Side-chain replacements in a nanobody against a DUF2199 domain-containing protein

The target was a DUF2199 domain-containing protein from Pseudomonadota.

Target sequence: MTELAICSSCGEQHSISDIELSFKRPDDFLLVPREEREQRTQANNDLCAIWGDDDASHRYFVRGLLPLSVEEWGESYSVGVWLEVSRPTFDRIRQLWSEPDQTQEPAFPATLANALPFHASTSGLAGNLHLTGPDTRPEFQLHPAAHTLFLEQEHGISAHRASEYSEYATG

Starting nanobody, numbered sequentially along the chain: QVQLQESGGGLVQAGGSLRLSCKASGIIFSLYLMTWYRQAPGKERELVALITTRGEASTVDSVKGRFTISRDNVQNTVYLEMNNLKPEDTAVYYCNARKRGGGGNYWGQGTQVTVSS

Structure prediction before any mutation:
């Protein structure tokens, strides 16, 4: 799979409604050499495991959304991200995957597993993963932190910032 | 008219302490996340500390254990208590207010902090 290319910034107006930035895999999945992936990983579009040498070193990831409100539009720009979770959380989410009442489940602890553009050190940021129904991906809410991504999620972003995310996704 | 006014900066020797204040007017203060940023000469402005509308405080790793952010919603003021100051903390410190959920984002004019060795 081809990784997203780094997009250069520009001063032109861009359509943000067509392309939301989305990561195909957790960043650490890409560190596994391609020839070793069949043995050391198991992944689909929504779930990922990276196998370690023992049970304590296995890692589990779930695909989710990081919604960022866009101030000018009254809508969200949702970044498709991967969230690292515990084994029990991973198993519970799989069990509930198609259940309509999954939205009653308390949020799960998780950590962000992707490095987002425009921010430093986003991998490892803690938050809560909320199940939103069987037809939508879970949503990730960052815990309060002195971090620019938390500020974006809590305050919202401009249409210009949303355009920058879209440009990064298409570059 | 929204105004954020920082105060409490100055010259202090290494190991010393300062308390910065940022008083807000023209906003419903309790609806705003308050942050402190700093900018050293020749460097980009960087986030230092954040406190949420619910009072949840956080600082960046480089100042953890030395700086404390707090807020007083009666006085419409956010504080940065800075202890064990180092020359590397020398910068202009800026207060920022961002309305939770969008709609307002305001900056103060800054206050200089200089830490002499």
């Amino acid at each position: 799979m081809t990784e997203l290319a780094i997009c250069s910034s520009c001063g032109e107006q861009h359509s943000i409604s067509d392309i939301e930035l989305s990561f195909k895999r957790p960043d650490d999945f890409l560190l596994v050499p391609r020839e070793e992936r069949e043995q050391r990983t198991q992944a689909n579009n929504d779930l990922c495991a990276i196998w370690g040498d023992d049970d304590a070193s296995h890692r589990y990831f779930v695909r989710g959304l990081l919604p960022l409100s866009v101030e000018e539009w009254g809508e969200s720009y949702s970044v498709g991200v991967w969230l690292e979770v515990s084994r029990p959380t991973f198993d519970r989410i799989r069990q509930l995957w198609s259940e309509p009442d999954q939205t009653q489940e308390p949020a799960f602890p998780a950590t962000l597993a992707n490095a987002l553009p425009f921010h430093a050190s986003t991998s490892g940021l803690a938050g809560n993963l909320h199940l939103t129904g069987p037809d939508t991906r879970p949503e990730f809410q960052l815990h309060p932190a002195a971090h620019t991504l938390f500020l974006e999620q809590e305050h919202g972003i401009s249409a210009h910032r949303a355009s920058e995310y879209s440009e990064y996704a298409t570059g | 008219q929204v105004q954020l006014q920082e105060s409490g900066g100055g010259l202090v020797q290494a190991g010393g302490s300062l308390r910065l204040s940022c008083k807000a007017s023209g906003i419903i203060f309790s609806l705003y996340l308050m942050t402190w940023y700093r900018q050293a000469p020749g460097k980009e402005r960087e986030l230092v500390a954040l406190i949420t509308t619910r009072g949840e405080a956080s600082t960046v790793d480089s100042v953890k254990g030395r700086f404390t952010i707090s807020r007083d919603n009666v006085q419409n003021t956010v504080y940065l208590e800075m202890n064990n100051l180092k020359p590397e903390d020398t910068a202009v410190y800026y207060c920022n207010a961002r309305k939770r959920g969008g709609g307002g984002n305001y900056w103060g004019q800054g206050t200089q902090v200089t830490v002499s060795s």

All structures and changes in binding described here were predicted by computer, not measured in the laboratory.

1. Arginine in place of Leu33 (CDR1) and alanine in place of Thr52 (CDR2) were predicted to bind far worse than the template, meaning the best design so far, here the starting nanobody. Leu33 had rested against target Glu154, and Thr52 against target Pro144 and Phe150. The variant could not be placed reliably. Arginine might have paired with the glutamate, but its length or the loss of threonine's bulk may have outweighed that.

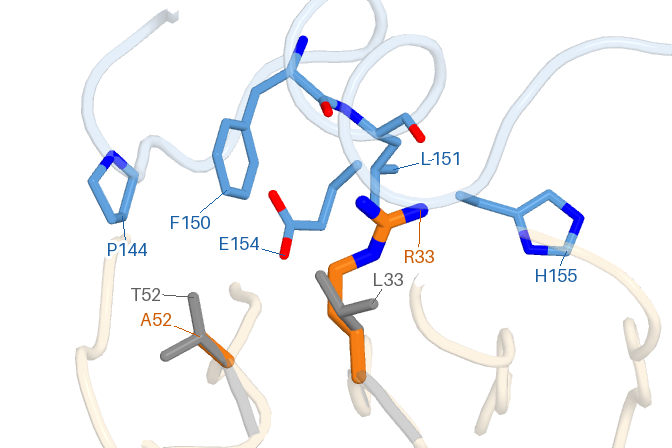
Arg33 and Ala52 laid onto the template's pose near target Pro144, Phe150 and Glu154, with old side chains gray, new ones orange and target residues blue. These views use one predicted model apiece and draw its polar contacts as dashes; some don't hold up in repeat predictions, and the text doesn't count them.

2. The next variant had tryptophan in place of Ser58 in CDR2, and its predicted binding was much weaker than the template's. The small serine had sat against target loop residues Ala145 and Ala146, hydrogen bonding to the backbone of the latter. No dependable complex emerged, probably because the large indole could neither fit there nor reproduce that bond.

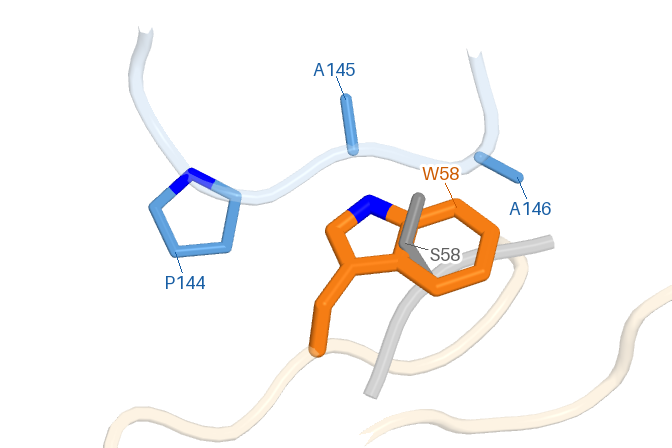
Tryptophan in place of Ser58, with target Pro144, Ala145 and Ala146.

3. With serine in place of Gly101 in CDR3, the modelled complex weakened sharply. Gly101 had formed a backbone-to-backbone hydrogen bond with target Glu154, whereas serine made no lasting contact. The nanobody also lost Gly102's backbone bond to target His155 and Thr52's contact with Phe150, although Leu50 reached Ala145. Glycine permits backbone angles that other residues resist, and this loop may have relied on them.

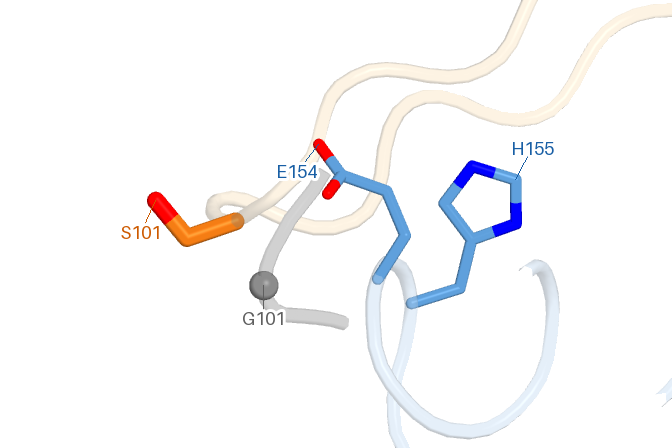
Serine in place of Gly101, with target Glu154 and His155.

4. Under leucine in place of Arg98 and arginine in place of Lys99, both in CDR3, predicted binding improved. Leu98 kept the contacts with target Leu151 and His155, and the backbone of position 99 still bonded to His155. Nanobody Leu33 gained contact with Leu151, and Leu50 with Ala145. A nonpolar side chain plausibly suited Leu151 better than a charged one, though neither replacement was tested alone. This variant became the template.

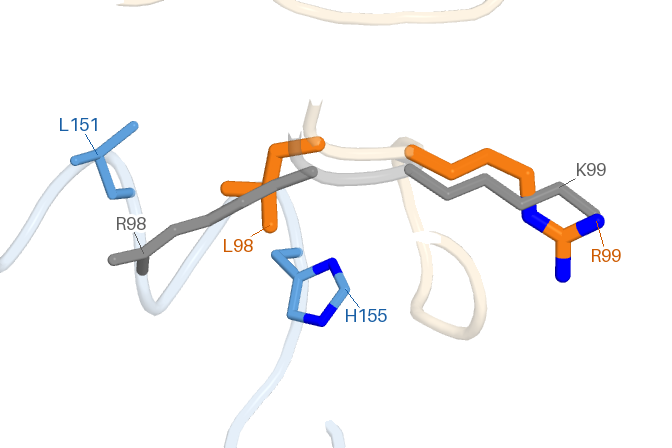
Leucine in place of Arg98 and arginine in place of Lys99, with target Leu151 and His155.

5. For threonine in place of Leu98, the predicted affinity showed a steep decline from the template. Leucine had lain against Leu151 and His155 on the target's helix, and with threonine the nanobody found no convincing position. Since both arginine and leucine had reached these residues, threonine was probably too short to cover them.

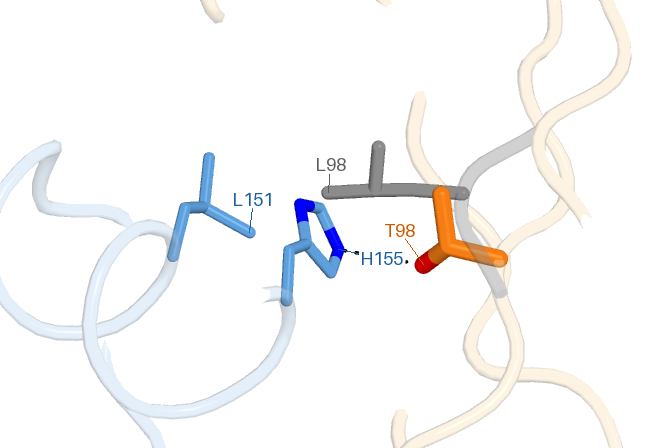
Threonine in place of Leu98, with target Leu151 and His155.

6. The computed outcome for valine in place of Leu33 and glutamate in place of Arg99 was a large loss against the template. Leu33 had touched target Leu151, and Arg99's backbone had bonded to His155, but the variant's placement was uncertain. Valine shortened a nonpolar side chain, while glutamate brought negative charge into a loop that ran past target Glu154. Either could have been responsible.

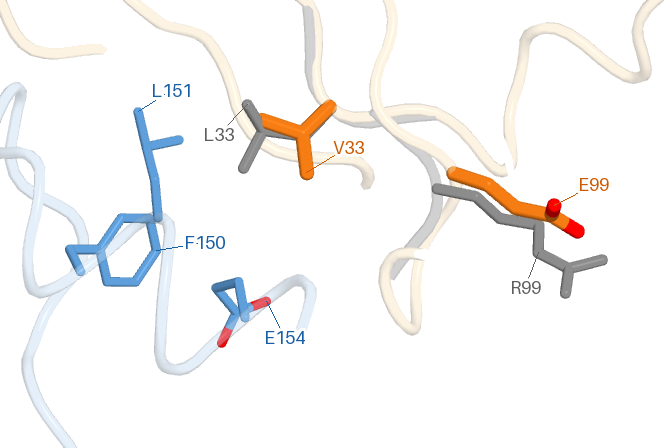
Val33 and Glu99 laid onto the template's pose, with target Phe150, Leu151 and Glu154.

7. Serine in place of Gly101 with lysine in place of Gly102 was predicted to be far worse than the template. These CDR3 glycines had bonded, backbone to backbone, with target Glu154 and His155 respectively. No trustworthy arrangement remained. Serine had already been damaging alone, so the result said little about lysine.

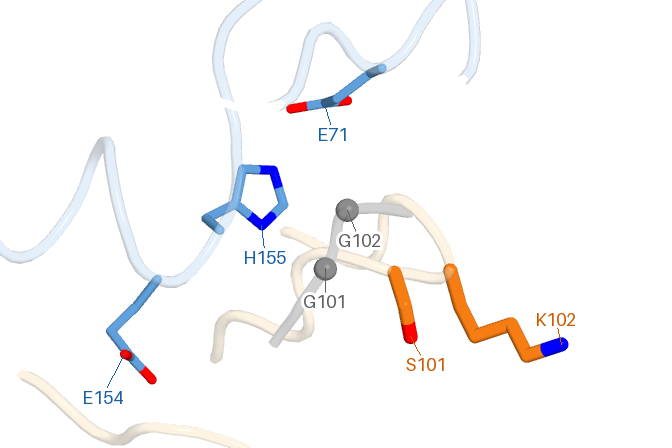
Ser101 and Lys102 laid onto the template's pose, with target Glu71, Glu154 and His155.

8. Another variant carried asparagine in place of Leu50 and isoleucine in place of Ser58, and it was expected to bind much more weakly than the template. Leu50 in CDR2 had covered a nonpolar patch of target Ala145, Ala146, Phe150 and Leu151. The variant did not dock convincingly. Asparagine offered that patch a polar amide, and isoleucine lacked the hydroxyl with which serine could bond to Ala146, so both were plausible causes.

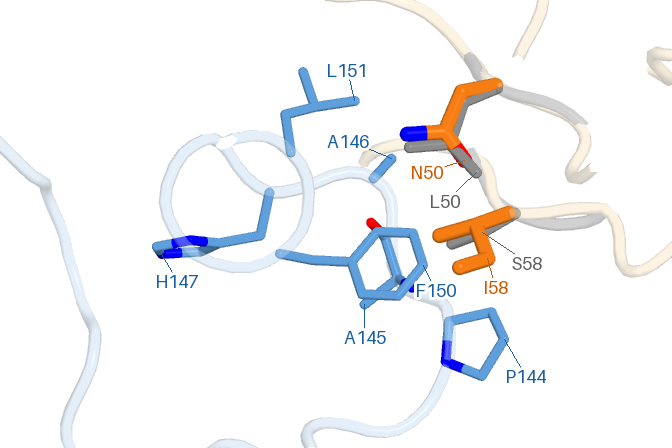
Asn50 and Ile58 laid onto the template's pose, with target Ala145, Ala146, Phe150 and Leu151.

9. With aspartate in place of Thr35 (CDR1) and proline in place of Gly103 (CDR3), the predicted complex weakened greatly. In the template, Thr35 had only grazed target Leu151, and Gly103 had brushed Glu71 and His155. The variant had no well-defined binding position. A charge beside Leu151 may have been costly, as may a rigid proline in the glycine-rich loop.

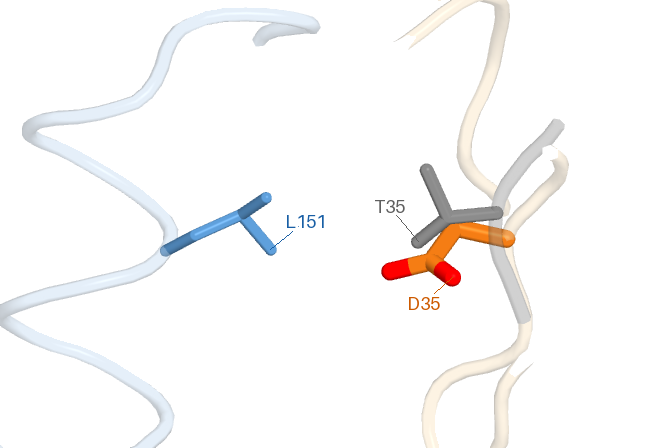
Aspartate in place of Thr35, with target Leu151.

10. Modelled binding under isoleucine in place of Thr35 was improved. Threonine's glancing touch on target Leu151 became firm packing, although nanobody Leu33 stopped contacting Leu151 and Arg100 no longer lay closely against Glu154. Isoleucine is branched like threonine but larger and wholly nonpolar, so it probably filled the space beside Leu151 better. This single replacement was carried into the template.

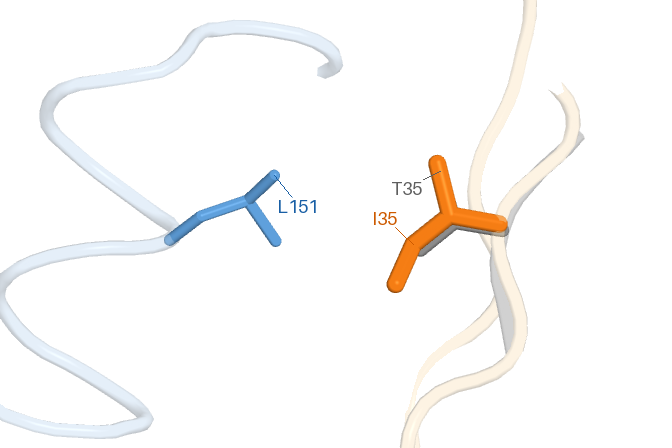
Isoleucine in place of Thr35, with target Leu151.

11. Glutamine in place of Gly101 and asparagine in place of Gly103 gave a large decline in predicted affinity from the template. Gln101 preserved the backbone bond to target Glu154, and nanobody Arg100 again lay against that residue. However, Gly102 lost its bond to His155, and Asn103 only brushed Glu71, no longer reaching His155. The added side chains may have shifted CDR3 away from the histidine.

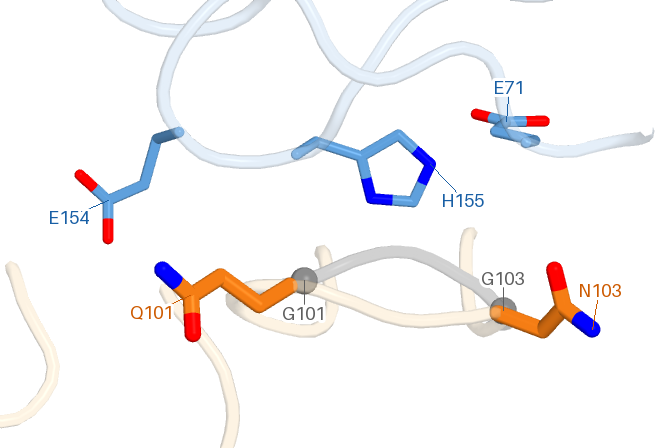
Glutamine in place of Gly101 and asparagine in place of Gly103, with target Glu71, Glu154 and His155.

12. For lysine in place of Arg100 and tyrosine in place of Gly102, the predicted outcome relative to the template was a loss. Lys100 kept arginine's salt bridge with target Glu154 and also lay against it. Tyr102 retained the backbone bond to His155 while spreading over target Glu71, His155, Gly156 and Ile157. The contacts did not explain the loss, a reminder that touching more of a target need not help.

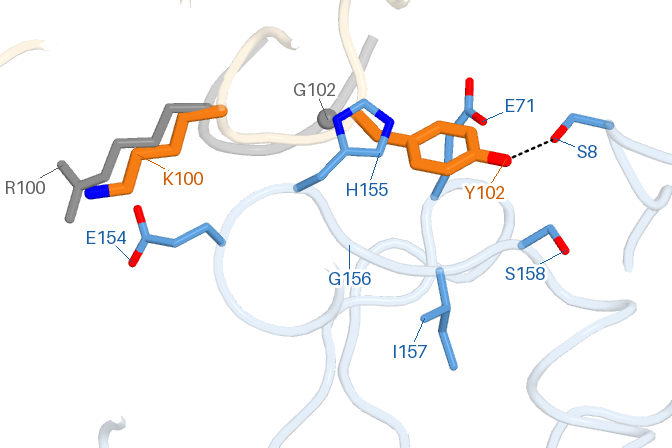
Lysine in place of Arg100 and tyrosine in place of Gly102, with target residues including Glu71, Glu154, His155 and Ile157.

13. Glutamate in place of Leu50 with aspartate in place of Ser58 was computed to bind far worse than the template. The original pair had met target Ala145 and Ala146, with Leu50 also reaching Phe150 and Leu151. No credible complex was obtained. Burying carboxylates against this largely nonpolar surface would probably have stripped them of water with little in return.

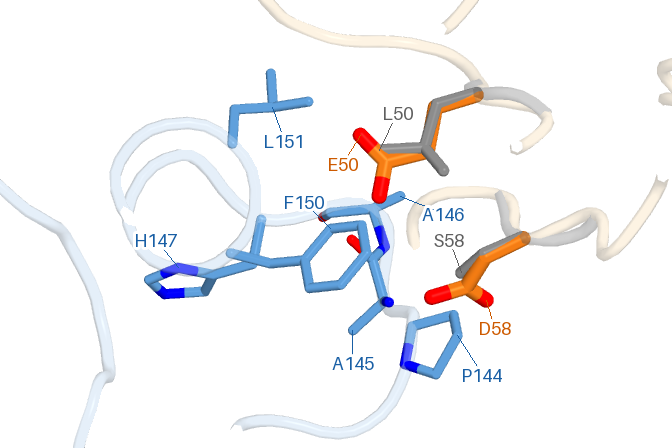
Glu50 and Asp58 laid onto the template's pose, with target Ala145, Ala146, Phe150 and Leu151.

14. A further variant had phenylalanine in place of Leu33 and alanine in place of Glu56 (CDR2), and its modelled binding was much weaker than the template's. Leu33 had leaned on target Glu154 and Glu56 on Pro144, but the variant's position could not be established. The aromatic ring may have crowded the helix, or alanine may have left the proline uncovered.

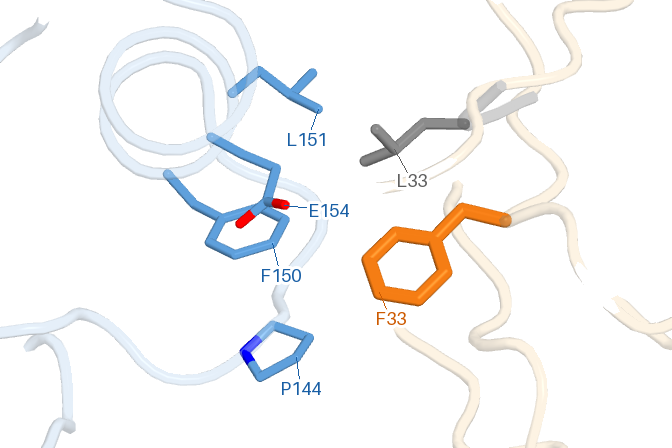
Phenylalanine in place of Leu33, with target Pro144, Phe150, Leu151 and Glu154.

15. With glutamine in place of Glu56 and asparagine in place of Gly101, the predicted complex weakened. Gln56 only skimmed target Pro144, where glutamate had sat firmly, and nanobody Thr52 lost contact with Phe150. Asn101 kept the backbone bond to Glu154. Asparagine adopts glycine-like backbone angles more readily than most residues, which may have made this loss milder than the others involving position 101.

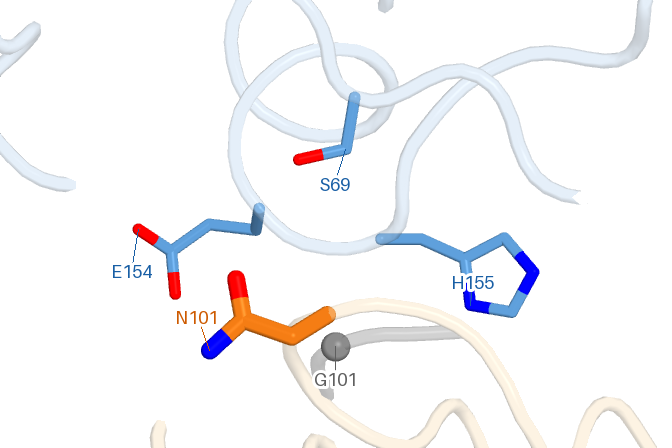
Asparagine in place of Gly101, with target Ser69, Glu154 and His155.

16. Under tyrosine in place of Leu50 and tyrosine in place of Arg99, predicted binding was severely impaired. Neither leucine's contacts with the nonpolar target patch nor arginine's backbone bond to His155 could be followed, because the complex was poorly defined. Tyrosine may have been too bulky between the target's loop and helix, though the CDR3 replacement could also have contributed.

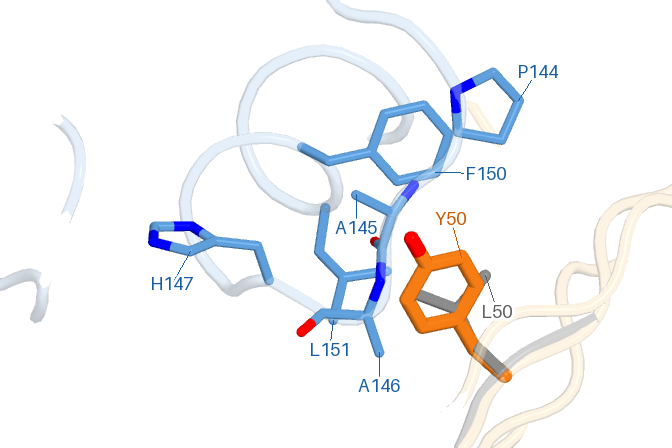
Tyr50 laid onto the template's pose, with target Ala145, Ala146, Phe150 and Leu151.

17. Threonine in place of Ile28 (CDR1) and proline in place of Ala57 (CDR2) brought an improvement in predicted affinity over the template. Neither position touched the target consistently before or after, so contacts did not account for the gain. Proline may have steadied the backbone between the nanobody's contacting residues Glu56 and Ser58, but its effect was not isolated. Both replacements entered the template.

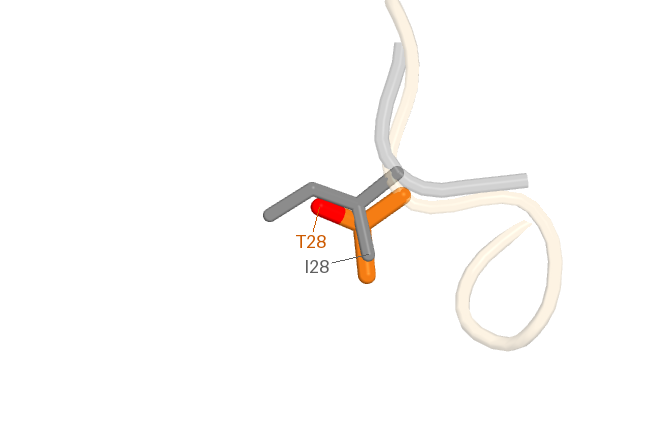
Threonine in place of Ile28, with no target residue near enough to be drawn.

18. The predicted outcome for aspartate in place of Thr59 (CDR2) and lysine in place of Leu98 was a large loss against the template. Asp59 grazed target Ala146 just as threonine had, and Lys98 still met Leu151 and His155. The unchanged contacts offered no explanation. Charge beside these largely nonpolar residues may have been costly, although the starting design had accommodated arginine at position 98.

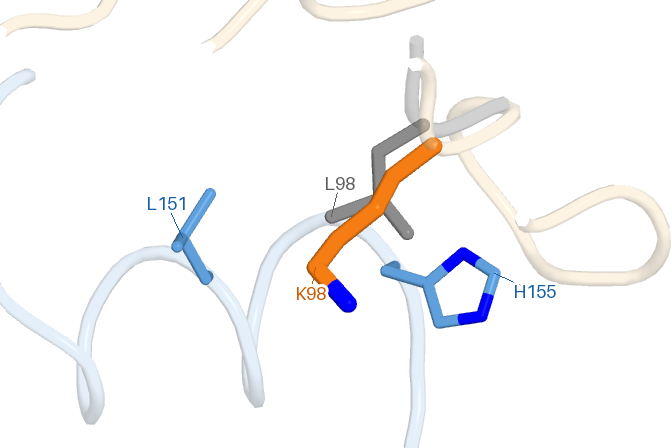
Lysine in place of Leu98, with target Leu151 and His155.

The best design overall was variant 17, which was predicted to bind far better than the starting nanobody, with a confidently modelled interface. It carried threonine in place of Ile28, isoleucine in place of Thr35, proline in place of Ala57, leucine in place of Arg98 and arginine in place of Lys99.

Final sequence: QVQLQESGGGLVQAGGSLRLSCKASGITFSLYLMIWYRQAPGKERELVALITTRGEPSTVDSVKGRFTISRDNVQNTVYLEMNNLKPEDTAVYYCNALRRGGGGNYWGQGTQVTVSS

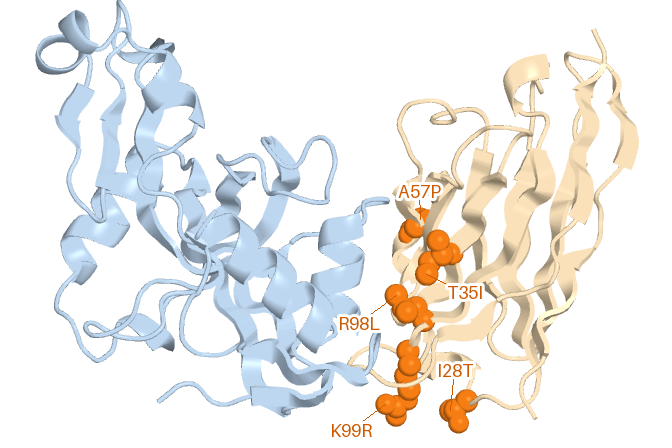
The whole final complex, with the target pale blue, the nanobody pale orange and side chains that differ from the start as orange spheres.

The predictions favored medium-sized aliphatic side chains around target Leu151, supplied by nanobody Ile35, Leu50 and Leu98, with Leu33 against nearby Glu154. Along the target's loop from Pro144 to His147, they favored keeping framework Leu47, Thr52, Glu56 and a small hydrogen-bonding serine at position 58. In CDR3, the preferred design bonded to target Glu154 and His155 through the backbones of Arg99, Gly101 and Gly102, while positively charged Arg100 formed a salt bridge with Glu154.

The predictions argued against tryptophan at nanobody position 58, short polar threonine at 98 and replacing Gly101. With less certainty, because the replacements came in pairs, they also disfavored aspartate at 35, polar or aromatic residues at 50, and giving up Leu33, Gly102 or Gly103.